The surface that this binder covers is strongly acidic. It is made of one face of a helix, the loop leading into it, and the edge of a neighbouring strand. It belongs to a Peptidase C39-like domain-containing protein from Streptomyces, and the binder is a nanobody, a single antibody domain that reaches its target mainly through three loops, CDR1, CDR2 and CDR3. Every structure and every outcome described here is computed; none has been measured in a laboratory.

Target sequence: MIRGMVYAPFAEYARAEHGVDAEVHRDLTVGEIVELLDGGRQVIASVHYEIRRPHRPAPGRGGHLVLLTRRTAEGLLHFHNPSGIDADTRTAELPTDRFEPFFAGRGVSLP
Starting binder sequence: DVQLQASGGGSVQAGGSLRLSCVASQNISRINSLGWYRQVPGSQRERVALIHKDKIRIAGSVEGRFTISRDNAKNSIYLQMNNLKPEDSAVYYCRALRGSIYWGQGTQVTVSS

Predicted starting complex, target first:
């Protein structure tokens, strides 16, 4: 369907043009994001835009992309949100249970 | 890399059962995410069942009918499929996620009414 087609052309382009081993994921859990991050990959994840206000109930899942870069020593997901208003909102660290309600289960992992 | 070999597919009448098996090339005891997915032509693969560590998730469309299990001693993952329906017809793929995603080649399940 449409969701996978957007990620698949990107992953194919990254592999073909830049030698980057990108992997498309259509049904990730947050626990699997942790496996990917701990394995040294970063993850472009589809989340709801309102993840910028993570203390509020999630209005839905998906529609916006963030870049998960690592898991902190405390187990928090560290990610870049290009839609942040300032430096404090362009980078965030959230517990997995706080990230999960905003996450669509879709993304691309990168080495 | 993890290589996965799926088997156990076939043709069965509605209401019947099949057990799918997937044998891994590496010791699966250290693989935390193992699952079964299925695909019909023209559609995306959809998750049917997942084991992540000790937690199991089953898709709502097959809940109560399908069971996933692992046998670390045999490097195998299983999908027990009971009370099969024609809409369960698909190619079934096993998947392992260990730093990267690894797919089996798939095994065809065909359920006739």

Residues are numbered sequentially along each chain, not by an antibody scheme. On the target, Glu32, Glu35 and Leu36 lie on the helix, Asp27 and Thr29 in the loop before it, and Glu23 and His25 on the strand. In the starting design, the binder's Asn32 and Ser33 (CDR1) hydrogen-bond to target Glu35 and Glu32, Arg95 (CDR3) forms a salt bridge with target Glu32, and Ile101 (CDR3) lies against target Glu23 and His25.

What happens when the binder's Leu50, in CDR2, is changed by the substitution Leu50 to Lys?

The variant is a far better predicted binder and becomes the current lead. Leu50 only rests against target Glu32. Lys50 keeps that contact, adds salt bridges with target Asp27 and Glu32, and hydrogen-bonds to the backbone of Asp27. The likely reason is charge: a positive side chain suits a spot between two acids better than a greasy one.

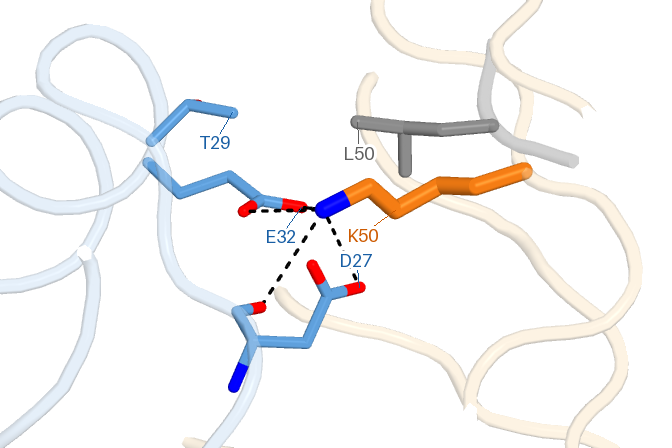
Close-up of Leu50 to Lys, with the old side chain gray, the new one orange, and target residues Asp27, Thr29 and Glu32 blue. Throughout, dashed lines are the polar contacts of just the one model drawn; the discussion ignores those that don't recur across predictions.

How does CDR1 respond to Asn32 to Tyr?

This substitution is predicted to be very harmful, and the current lead stays. Asn32 hydrogen-bonds to target Glu35 and rests against it. With Tyr32, the model finds no placement it can trust, so there are no new contacts to read. Tyrosine is much bulkier than asparagine and may not fit among the present neighbours, but that is only an inference.

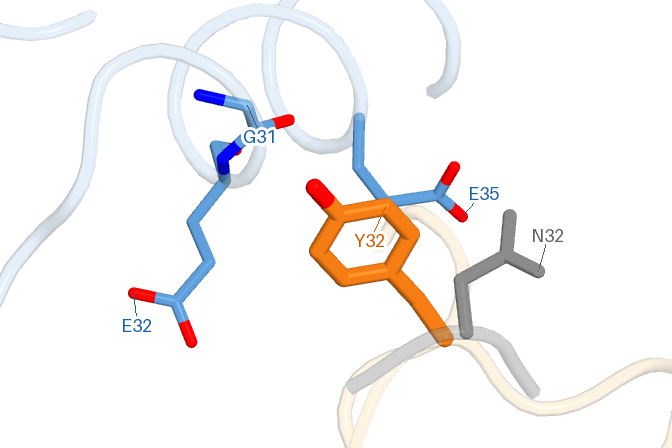
Close-up of Asn32 to Tyr beside target residues Gly31, Glu32 and Glu35.

Can four positions change together, with Ser33 to Tyr in CDR1 and Leu97 to Tyr, Ser100 to Gln and Ile101 to His in CDR3?

The variant is a far poorer predicted binder than the current lead, which is kept. At stake are Ser33's hydrogen bond to target Glu32, Leu97's packing against target Glu32, Glu35 and Leu36, and the contacts of Ser100 and Ile101 with target Glu23. No reliable pose replaces them. Several small or greasy side chains become larger or more polar at once, which may be too much to absorb, and the blame cannot be divided.

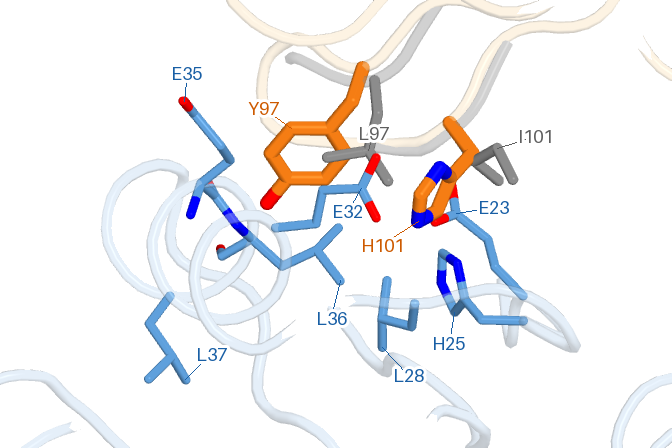
Close-up of Leu97 to Tyr and Ile101 to His, the variant laid onto the earlier design's pose, near target residues Glu23, His25, Glu32, Glu35 and Leu36.

What if CDR2 takes Lys50 to Leu, His52 to Glu and Arg57 to Thr, while CDR3 takes Ser100 to Asn?

Together these substitutions are predicted to be harmless, neither better nor poorer, so the current lead stays. Leu50 gives up Lys50's salt bridges, and Thr57 loses Arg57's salt bridge with target Asp27. In return, Glu52 hydrogen-bonds to target Thr29 and to the backbone of target Glu32, while Asn100 hydrogen-bonds to target Arg41 instead of Glu23. The new polar contacts may offset the lost charge pairs.

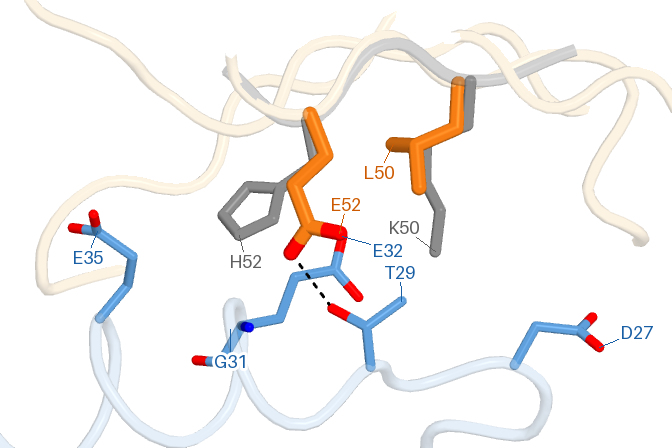
Close-up of His52 to Glu and Lys50 to Leu around target residues Asp27, Thr29, Gly31, Glu32 and Glu35.

Does the tip of CDR3 accept Gly99 to Met together with Ser100 to Gln?

The variant is a poorer predicted binder, and the current lead remains. Met99 gains packing against target Gly39, where Gly99 makes only slight contact. Gln100, however, loses Ser100's hydrogen bond to target Glu23, and the binder's His52 loses its own to target Glu35. A little greasy contact probably does not repay those polar losses, though the pair cannot be separated.

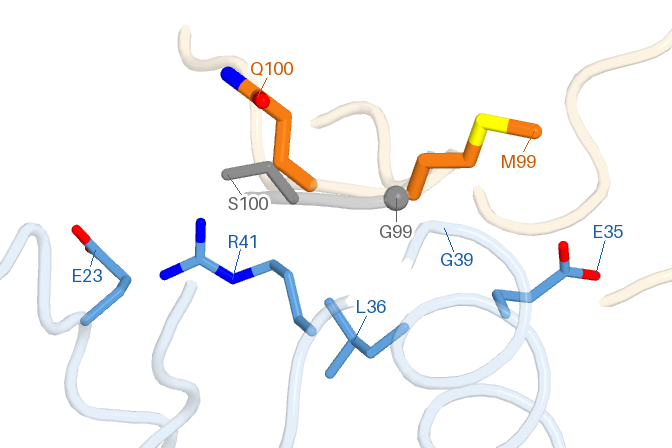
Close-up of Gly99 to Met and Ser100 to Gln near target residues Glu23, Glu35, Leu36, Gly39 and Arg41.

What does Arg95 to Tyr do at the base of CDR3?

On its own, this substitution is predicted to be harmful, and the current lead holds. Arg95 forms a salt bridge with target Glu32 and hydrogen-bonds to the backbone of target Asp27. Tyr95 keeps only a hydrogen bond to Glu32. Tyrosine carries no positive charge, so it cannot replace the salt bridge, which probably explains the loss.

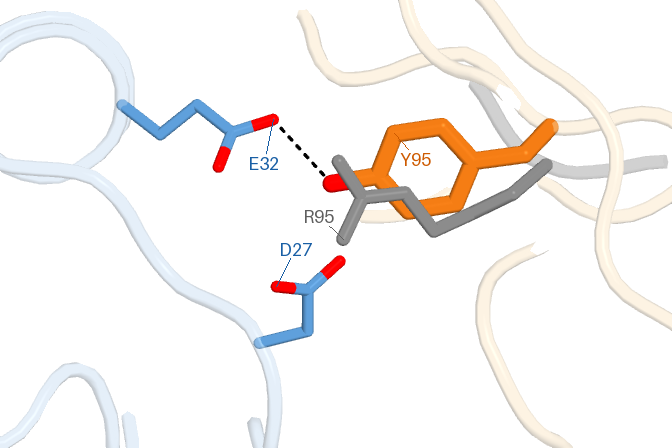
Close-up of Arg95 to Tyr facing target residues Asp27 and Glu32.

What follows from Arg57 to Asn in CDR2 combined with Leu97 to Ile, Gly99 to Arg and Ile101 to Pro in CDR3?

The variant is a better predicted binder, and all four substitutions are carried into the new current lead. Arg99 hydrogen-bonds to the backbone of target Asp38 and packs against Gly39, where Gly99 has no side chain to offer. Pro101 loses Ile101's backbone hydrogen bond to target Glu23 but still covers Glu23 and His25, and reaches Arg41. Ile97 keeps most of Leu97's packing. Asn57 loses its hold on the target, so the gain probably comes from CDR3, though no single change can claim it.

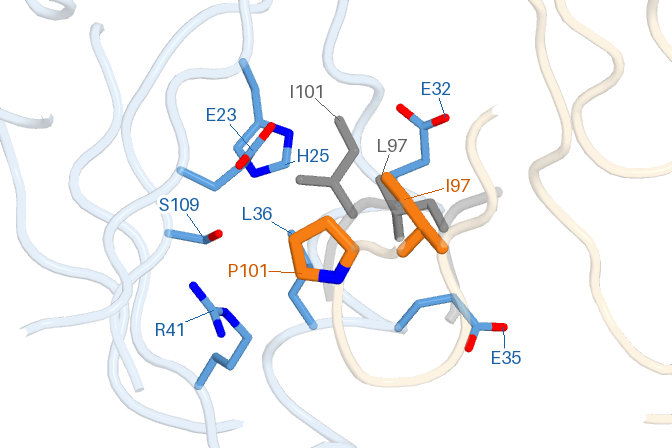
Close-up of Ile101 to Pro and Leu97 to Ile near target residues Glu23, His25, Glu32, Glu35, Leu36, Arg41 and Ser109.

Is the new arginine replaceable, as tested by Arg99 to Gln?

The variant is a poorer predicted binder, so Arg99 stays in the current lead. Gln99 still packs against target Gly39 but no longer hydrogen-bonds to the backbone of Asp38. Glutamine is shorter than arginine and uncharged, and probably cannot serve this spot as well.

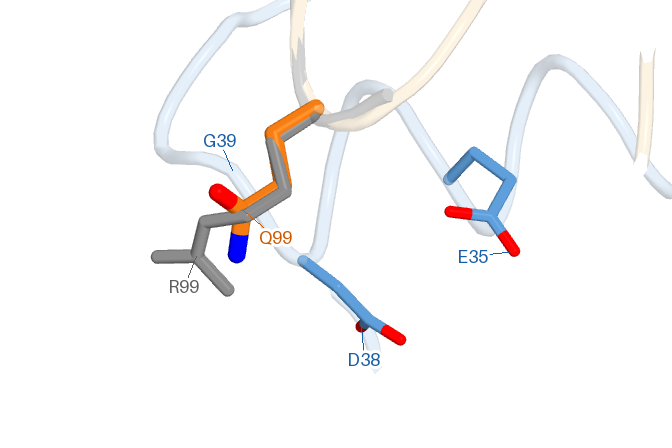
Close-up of Arg99 to Gln near target residues Glu35, Asp38 and Gly39.

How does the current lead fare with Lys50 to Leu and Pro101 to Ile, two residues seen at these positions before?

It fares badly: the variant is a far poorer predicted binder, and the current lead is unchanged. Lys50's salt bridges with target Asp27 and Glu32 are at risk, as is Pro101's packing on Glu23, His25 and Arg41, and the model offers no trustworthy pose in exchange. Losing the lysine's charge may contribute. Still, both residues have been accepted in other combinations, so the contacts do not explain so large a drop.

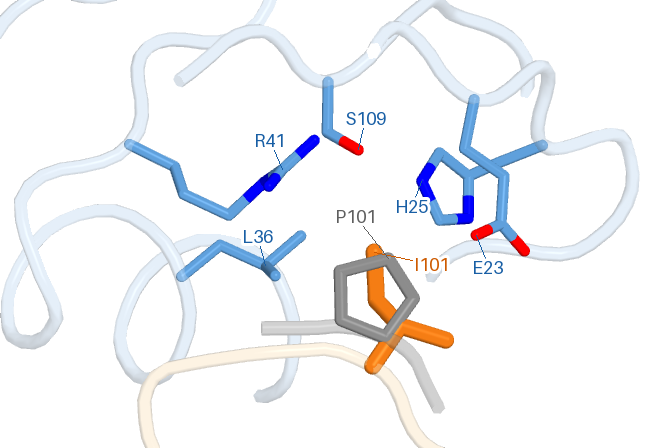
Close-up of Pro101 to Ile near target residues Glu23, His25, Leu36, Arg41 and Ser109.

What if Asn32 to Tyr returns, this time alongside His52 to Glu?

The variant is a better predicted binder, and both substitutions enter the current lead. Tyr32 now lies across target Gly31, Glu32 and Glu35, a broader contact than Asn32's hydrogen bond to Glu35. Glu52 keeps His52's hydrogen bond to target Thr29, although its negative charge sits uncomfortably near target Glu32. Arg99 also gains a backbone hydrogen bond to target Glu35. The large aromatic ring plausibly helps by covering more surface, but its earlier failure alone, in a different lead, suggests that the surroundings matter.

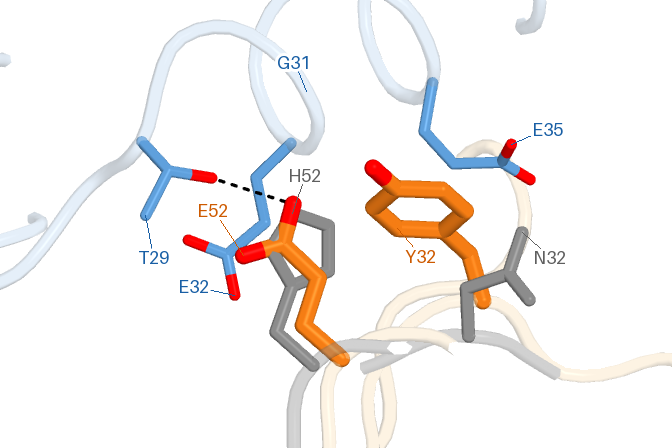
Close-up of His52 to Glu and Asn32 to Tyr near target residues Thr29, Gly31, Glu32 and Glu35.

And if position 99 is tried again, with Arg99 to Asn?

The substitution is predicted to be harmful, so the current lead keeps its arginine. Asn99 still packs against target Gly39, but both of Arg99's hydrogen bonds, to target Glu35 and to the backbone of Asp38, disappear. Asparagine's short side chain probably falls short of what arginine reaches.

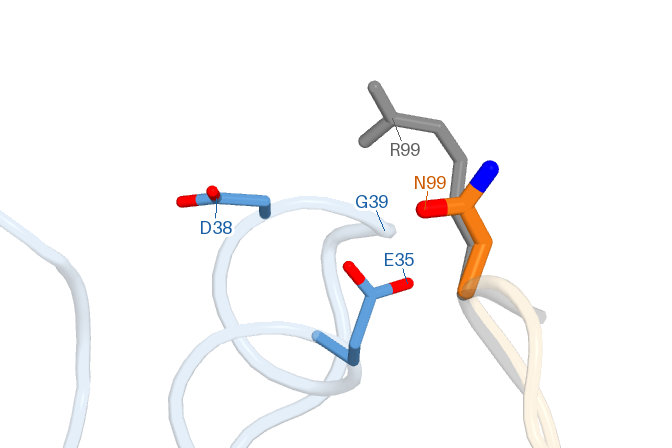
Close-up of Arg99 to Asn near target residues Glu35, Asp38 and Gly39.

Where does the binder settle with Lys50 to Asn and Pro101 to Arg?

It settles in a different pose and is a far poorer predicted binder; the current lead stays. Asn50 hydrogen-bonds to target Glu35 in place of Lys50's salt bridges. Arg101 leaves the patch that Pro101 covers and forms salt bridges with target Asp27 and Glu32 instead. Its positive charge may be drawn to those acids at the expense of the original fit.

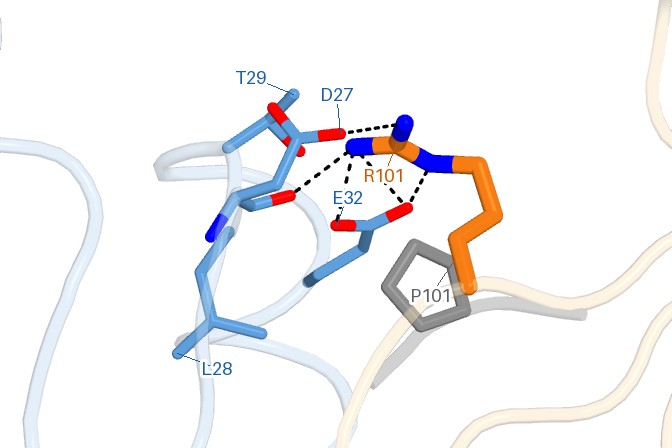
Close-up of Pro101 to Arg, with the old binder laid onto the new pose, near target residues Asp27, Leu28, Thr29 and Glu32.

Can histidine serve at two CDR3 positions, through Ile97 to His and Arg99 to His?

The pair is predicted to be very harmful, and the current lead is retained. His97 still packs against target Glu32, Glu35 and Leu36, and even hydrogen-bonds to the backbone of Glu32. His99 keeps the backbone hydrogen bond to target Glu35 but loses the one to the backbone of Asp38. Contacts made by the binder's Ser33, Lys50 and Pro101 also thin out. Histidine's shorter reach at position 99 may matter, but the contacts account for only part of the drop.

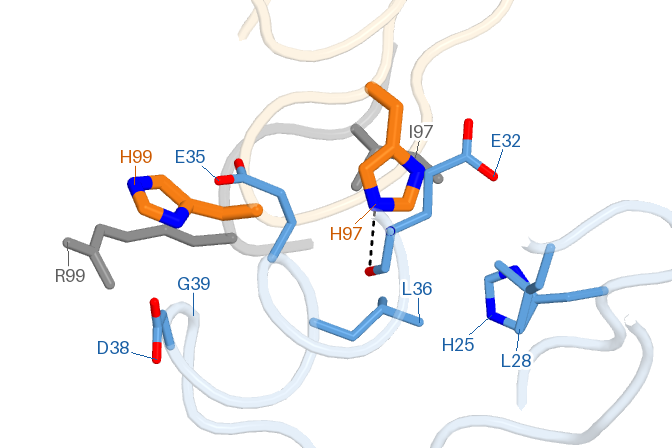
Close-up of Arg99 to His and Ile97 to His near target residues His25, Glu32, Glu35, Leu36, Asp38 and Gly39.

What do charged side chains do in CDR1, with Tyr32 to Glu and Ser33 to Lys?

They make a far poorer predicted binder, and the current lead stands. Tyr32's broad packing and Ser33's hydrogen bond to target Glu32 give way to no dependable pose. A negative side chain at position 32 would face target Glu32 and Glu35, so repulsion is a likely part of the trouble. The share due to Lys33 is unknown.

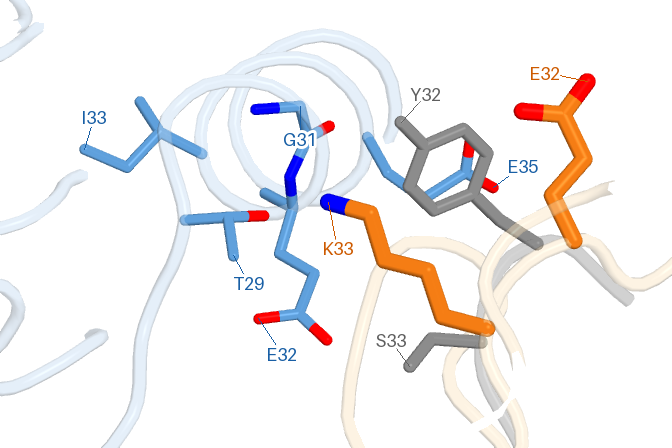
Close-up of Tyr32 to Glu and Ser33 to Lys, the variant laid onto the earlier design's pose, near target residues Thr29, Gly31, Glu32 and Glu35.

What if CDR3 takes Arg95 to Glu and Pro101 to Trp?

Once more the variant is a far poorer predicted binder, leaving the current lead in place. Arg95 forms a salt bridge with target Glu32; Glu95 would set like charge against like. Trp101 is also far larger than the proline that packs on target Glu23, His25 and Arg41. Either could be responsible, and the model gives no reliable pose to decide between them.

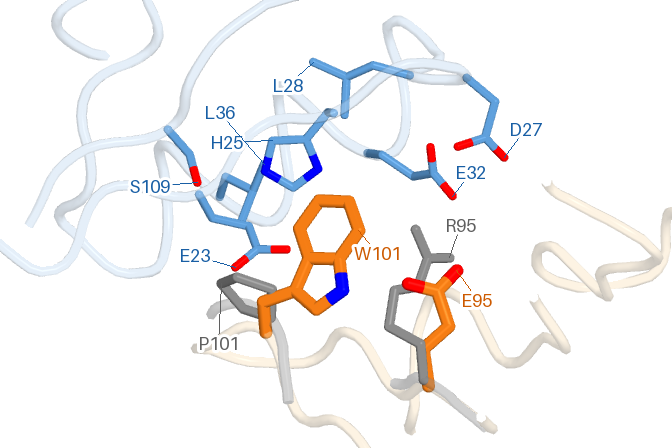
Close-up of Pro101 to Trp and Arg95 to Glu, the variant laid onto the earlier design's pose, near target residues Glu23, His25, Asp27 and Glu32.

How does a mostly greasy set perform: Ser33 to Ile, Glu52 to Arg, Ile97 to Leu and Arg99 to Val?

The combination is predicted to be very harmful, and none of it is carried forward. The isoleucine and valine side chains cannot form the hydrogen bonds that Ser33 makes to target Glu32 and Arg99 makes to the backbone of target Asp38. That is a plausible cause, but no steady pose emerges and the four effects cannot be untangled.

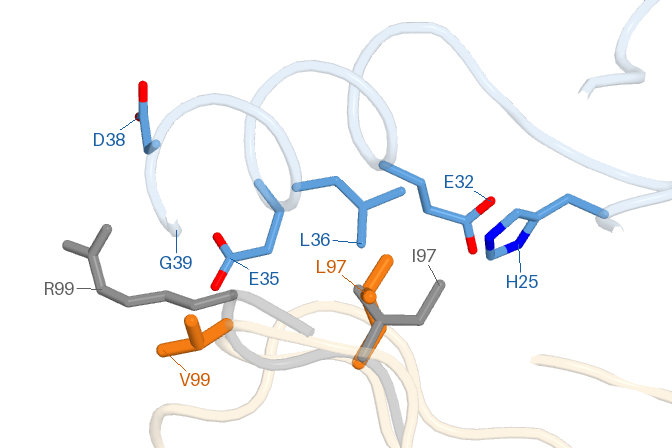
Close-up of Arg99 to Val and Ile97 to Leu, the variant laid onto the earlier design's pose, near target residues His25, Glu32, Glu35, Leu36, Asp38 and Gly39.

Does Ser100 to Asn, alone in CDR3, change anything?

It is predicted to be harmless, with no real gain or loss, so the current lead keeps its serine. In this lead, Ser100 merely grazes target Leu36 and Arg41. Asn100 forms a hydrogen bond to Arg41, which apparently adds little.

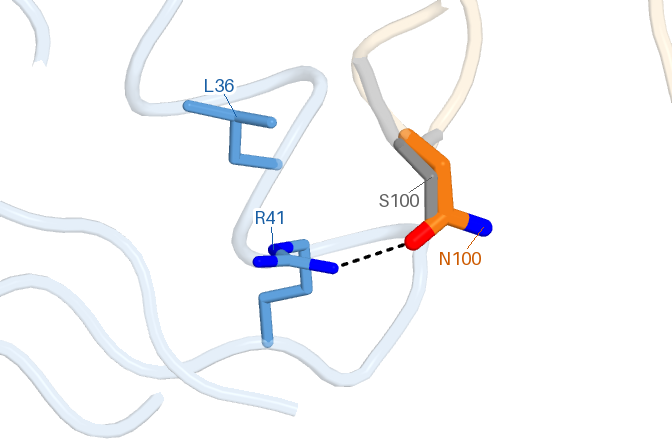
Close-up of Ser100 to Asn near target residues Leu36 and Arg41.

What becomes of the interface with Lys50 to Asn, Arg95 to Ser, Ser100 to Gly and Pro101 to Leu?

The variant is a far poorer predicted binder, and the current lead survives. Asn50 and Ser95 give up the salt bridges with target Asp27 and Glu32. Leu101 keeps part of Pro101's packing, and Gly100 gains a backbone-to-backbone hydrogen bond with target Glu35. In the framework, the binder's Tyr37 loses its contact with Asp27. Removing two positive charges from an acidic site is the likeliest cause, though the changes come as a set.

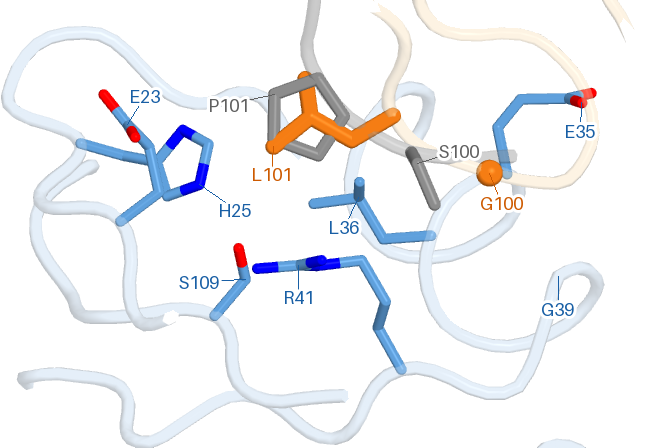
Close-up of Pro101 to Leu and Ser100 to Gly near target residues Glu23, His25, Glu35, Leu36, Gly39 and Arg41.

And with Glu52 to His, Arg95 to Pro, Arg99 to Lys and Pro101 to Thr?

This set is predicted to be very harmful, and the current lead is again kept. Pro95 cannot form Arg95's salt bridge with target Glu32, which probably hurts. Lys99 preserves the positive charge at its position, yet that does not rescue the set. Without a trustworthy pose, the remaining blame cannot be assigned.

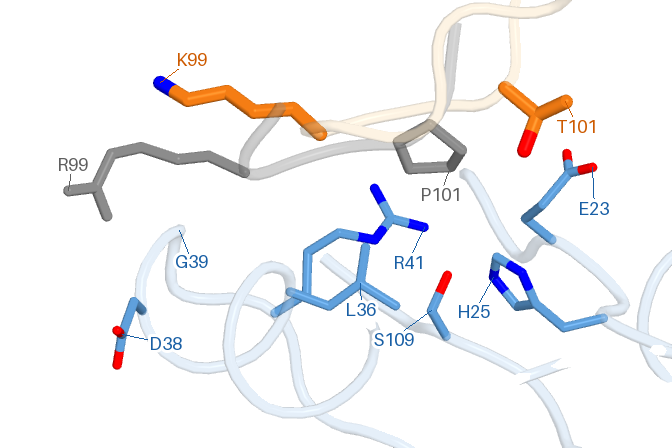
Close-up of Arg99 to Lys and Pro101 to Thr, the variant laid onto the earlier design's pose, near target residues Glu23, His25, Asp38, Gly39 and Arg41.

Which design comes out best overall?

It is the lead that carries Tyr32, Lys50, Glu52, Asn57, Ile97, Arg99 and Pro101, a far better predicted binder than the starting design.

Best binder sequence: DVQLQASGGGSVQAGGSLRLSCVASQNISRIYSLGWYRQVPGSQRERVAKIEKDKINIAGSVEGRFTISRDNAKNSIYLQMNNLKPEDSAVYYCRAIRRSPYWGQGTQVTVSS

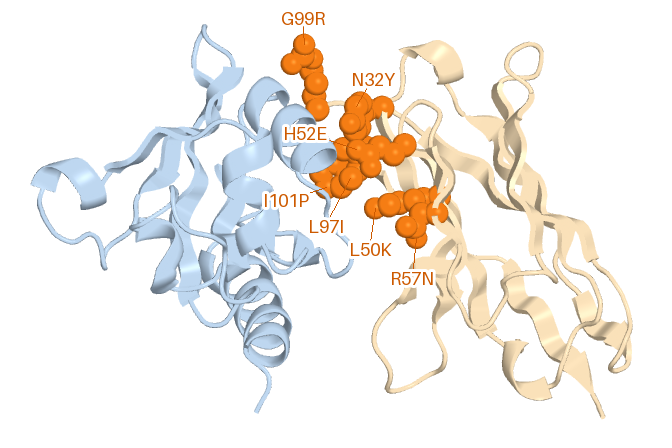
The whole final complex, with the target pale blue, the binder pale orange, and the side chains that differ from the start shown as orange spheres.

What, then, does this target want from a binder?

The predictions favor positive charge against the acids. Arg95 facing target Glu32 is the better supported case: Tyr alone is poorer, and Glu, Ser and Pro all sit in failing sets. Lys50, between target Asp27 and Glu32, helps greatly when introduced alone, although one mixed set does without it at no predicted cost. At position 99, a long side chain that hydrogen-bonds to the backbone of target Asp38 is favored, since Gln and Asn each do worse alone.

Around these charges, the predictions favor close packing: Ile or Leu at 97 against the helix, and Pro at 101 over target Glu23 and His25, though neither position is tested alone. Tyr32 is favored beside Glu52 but not in the earlier lead. Ser33 is best left small and polar, as every set that replaces it fails. Positions 57 and 100 look more forgiving, with Asn100 harmless alone.

What to avoid is negative charge at positions 32 and 95, where it faces the target's own acids, and bulky or charged residues at 101. Those warnings come from combined substitutions, so they remain likely rather than settled.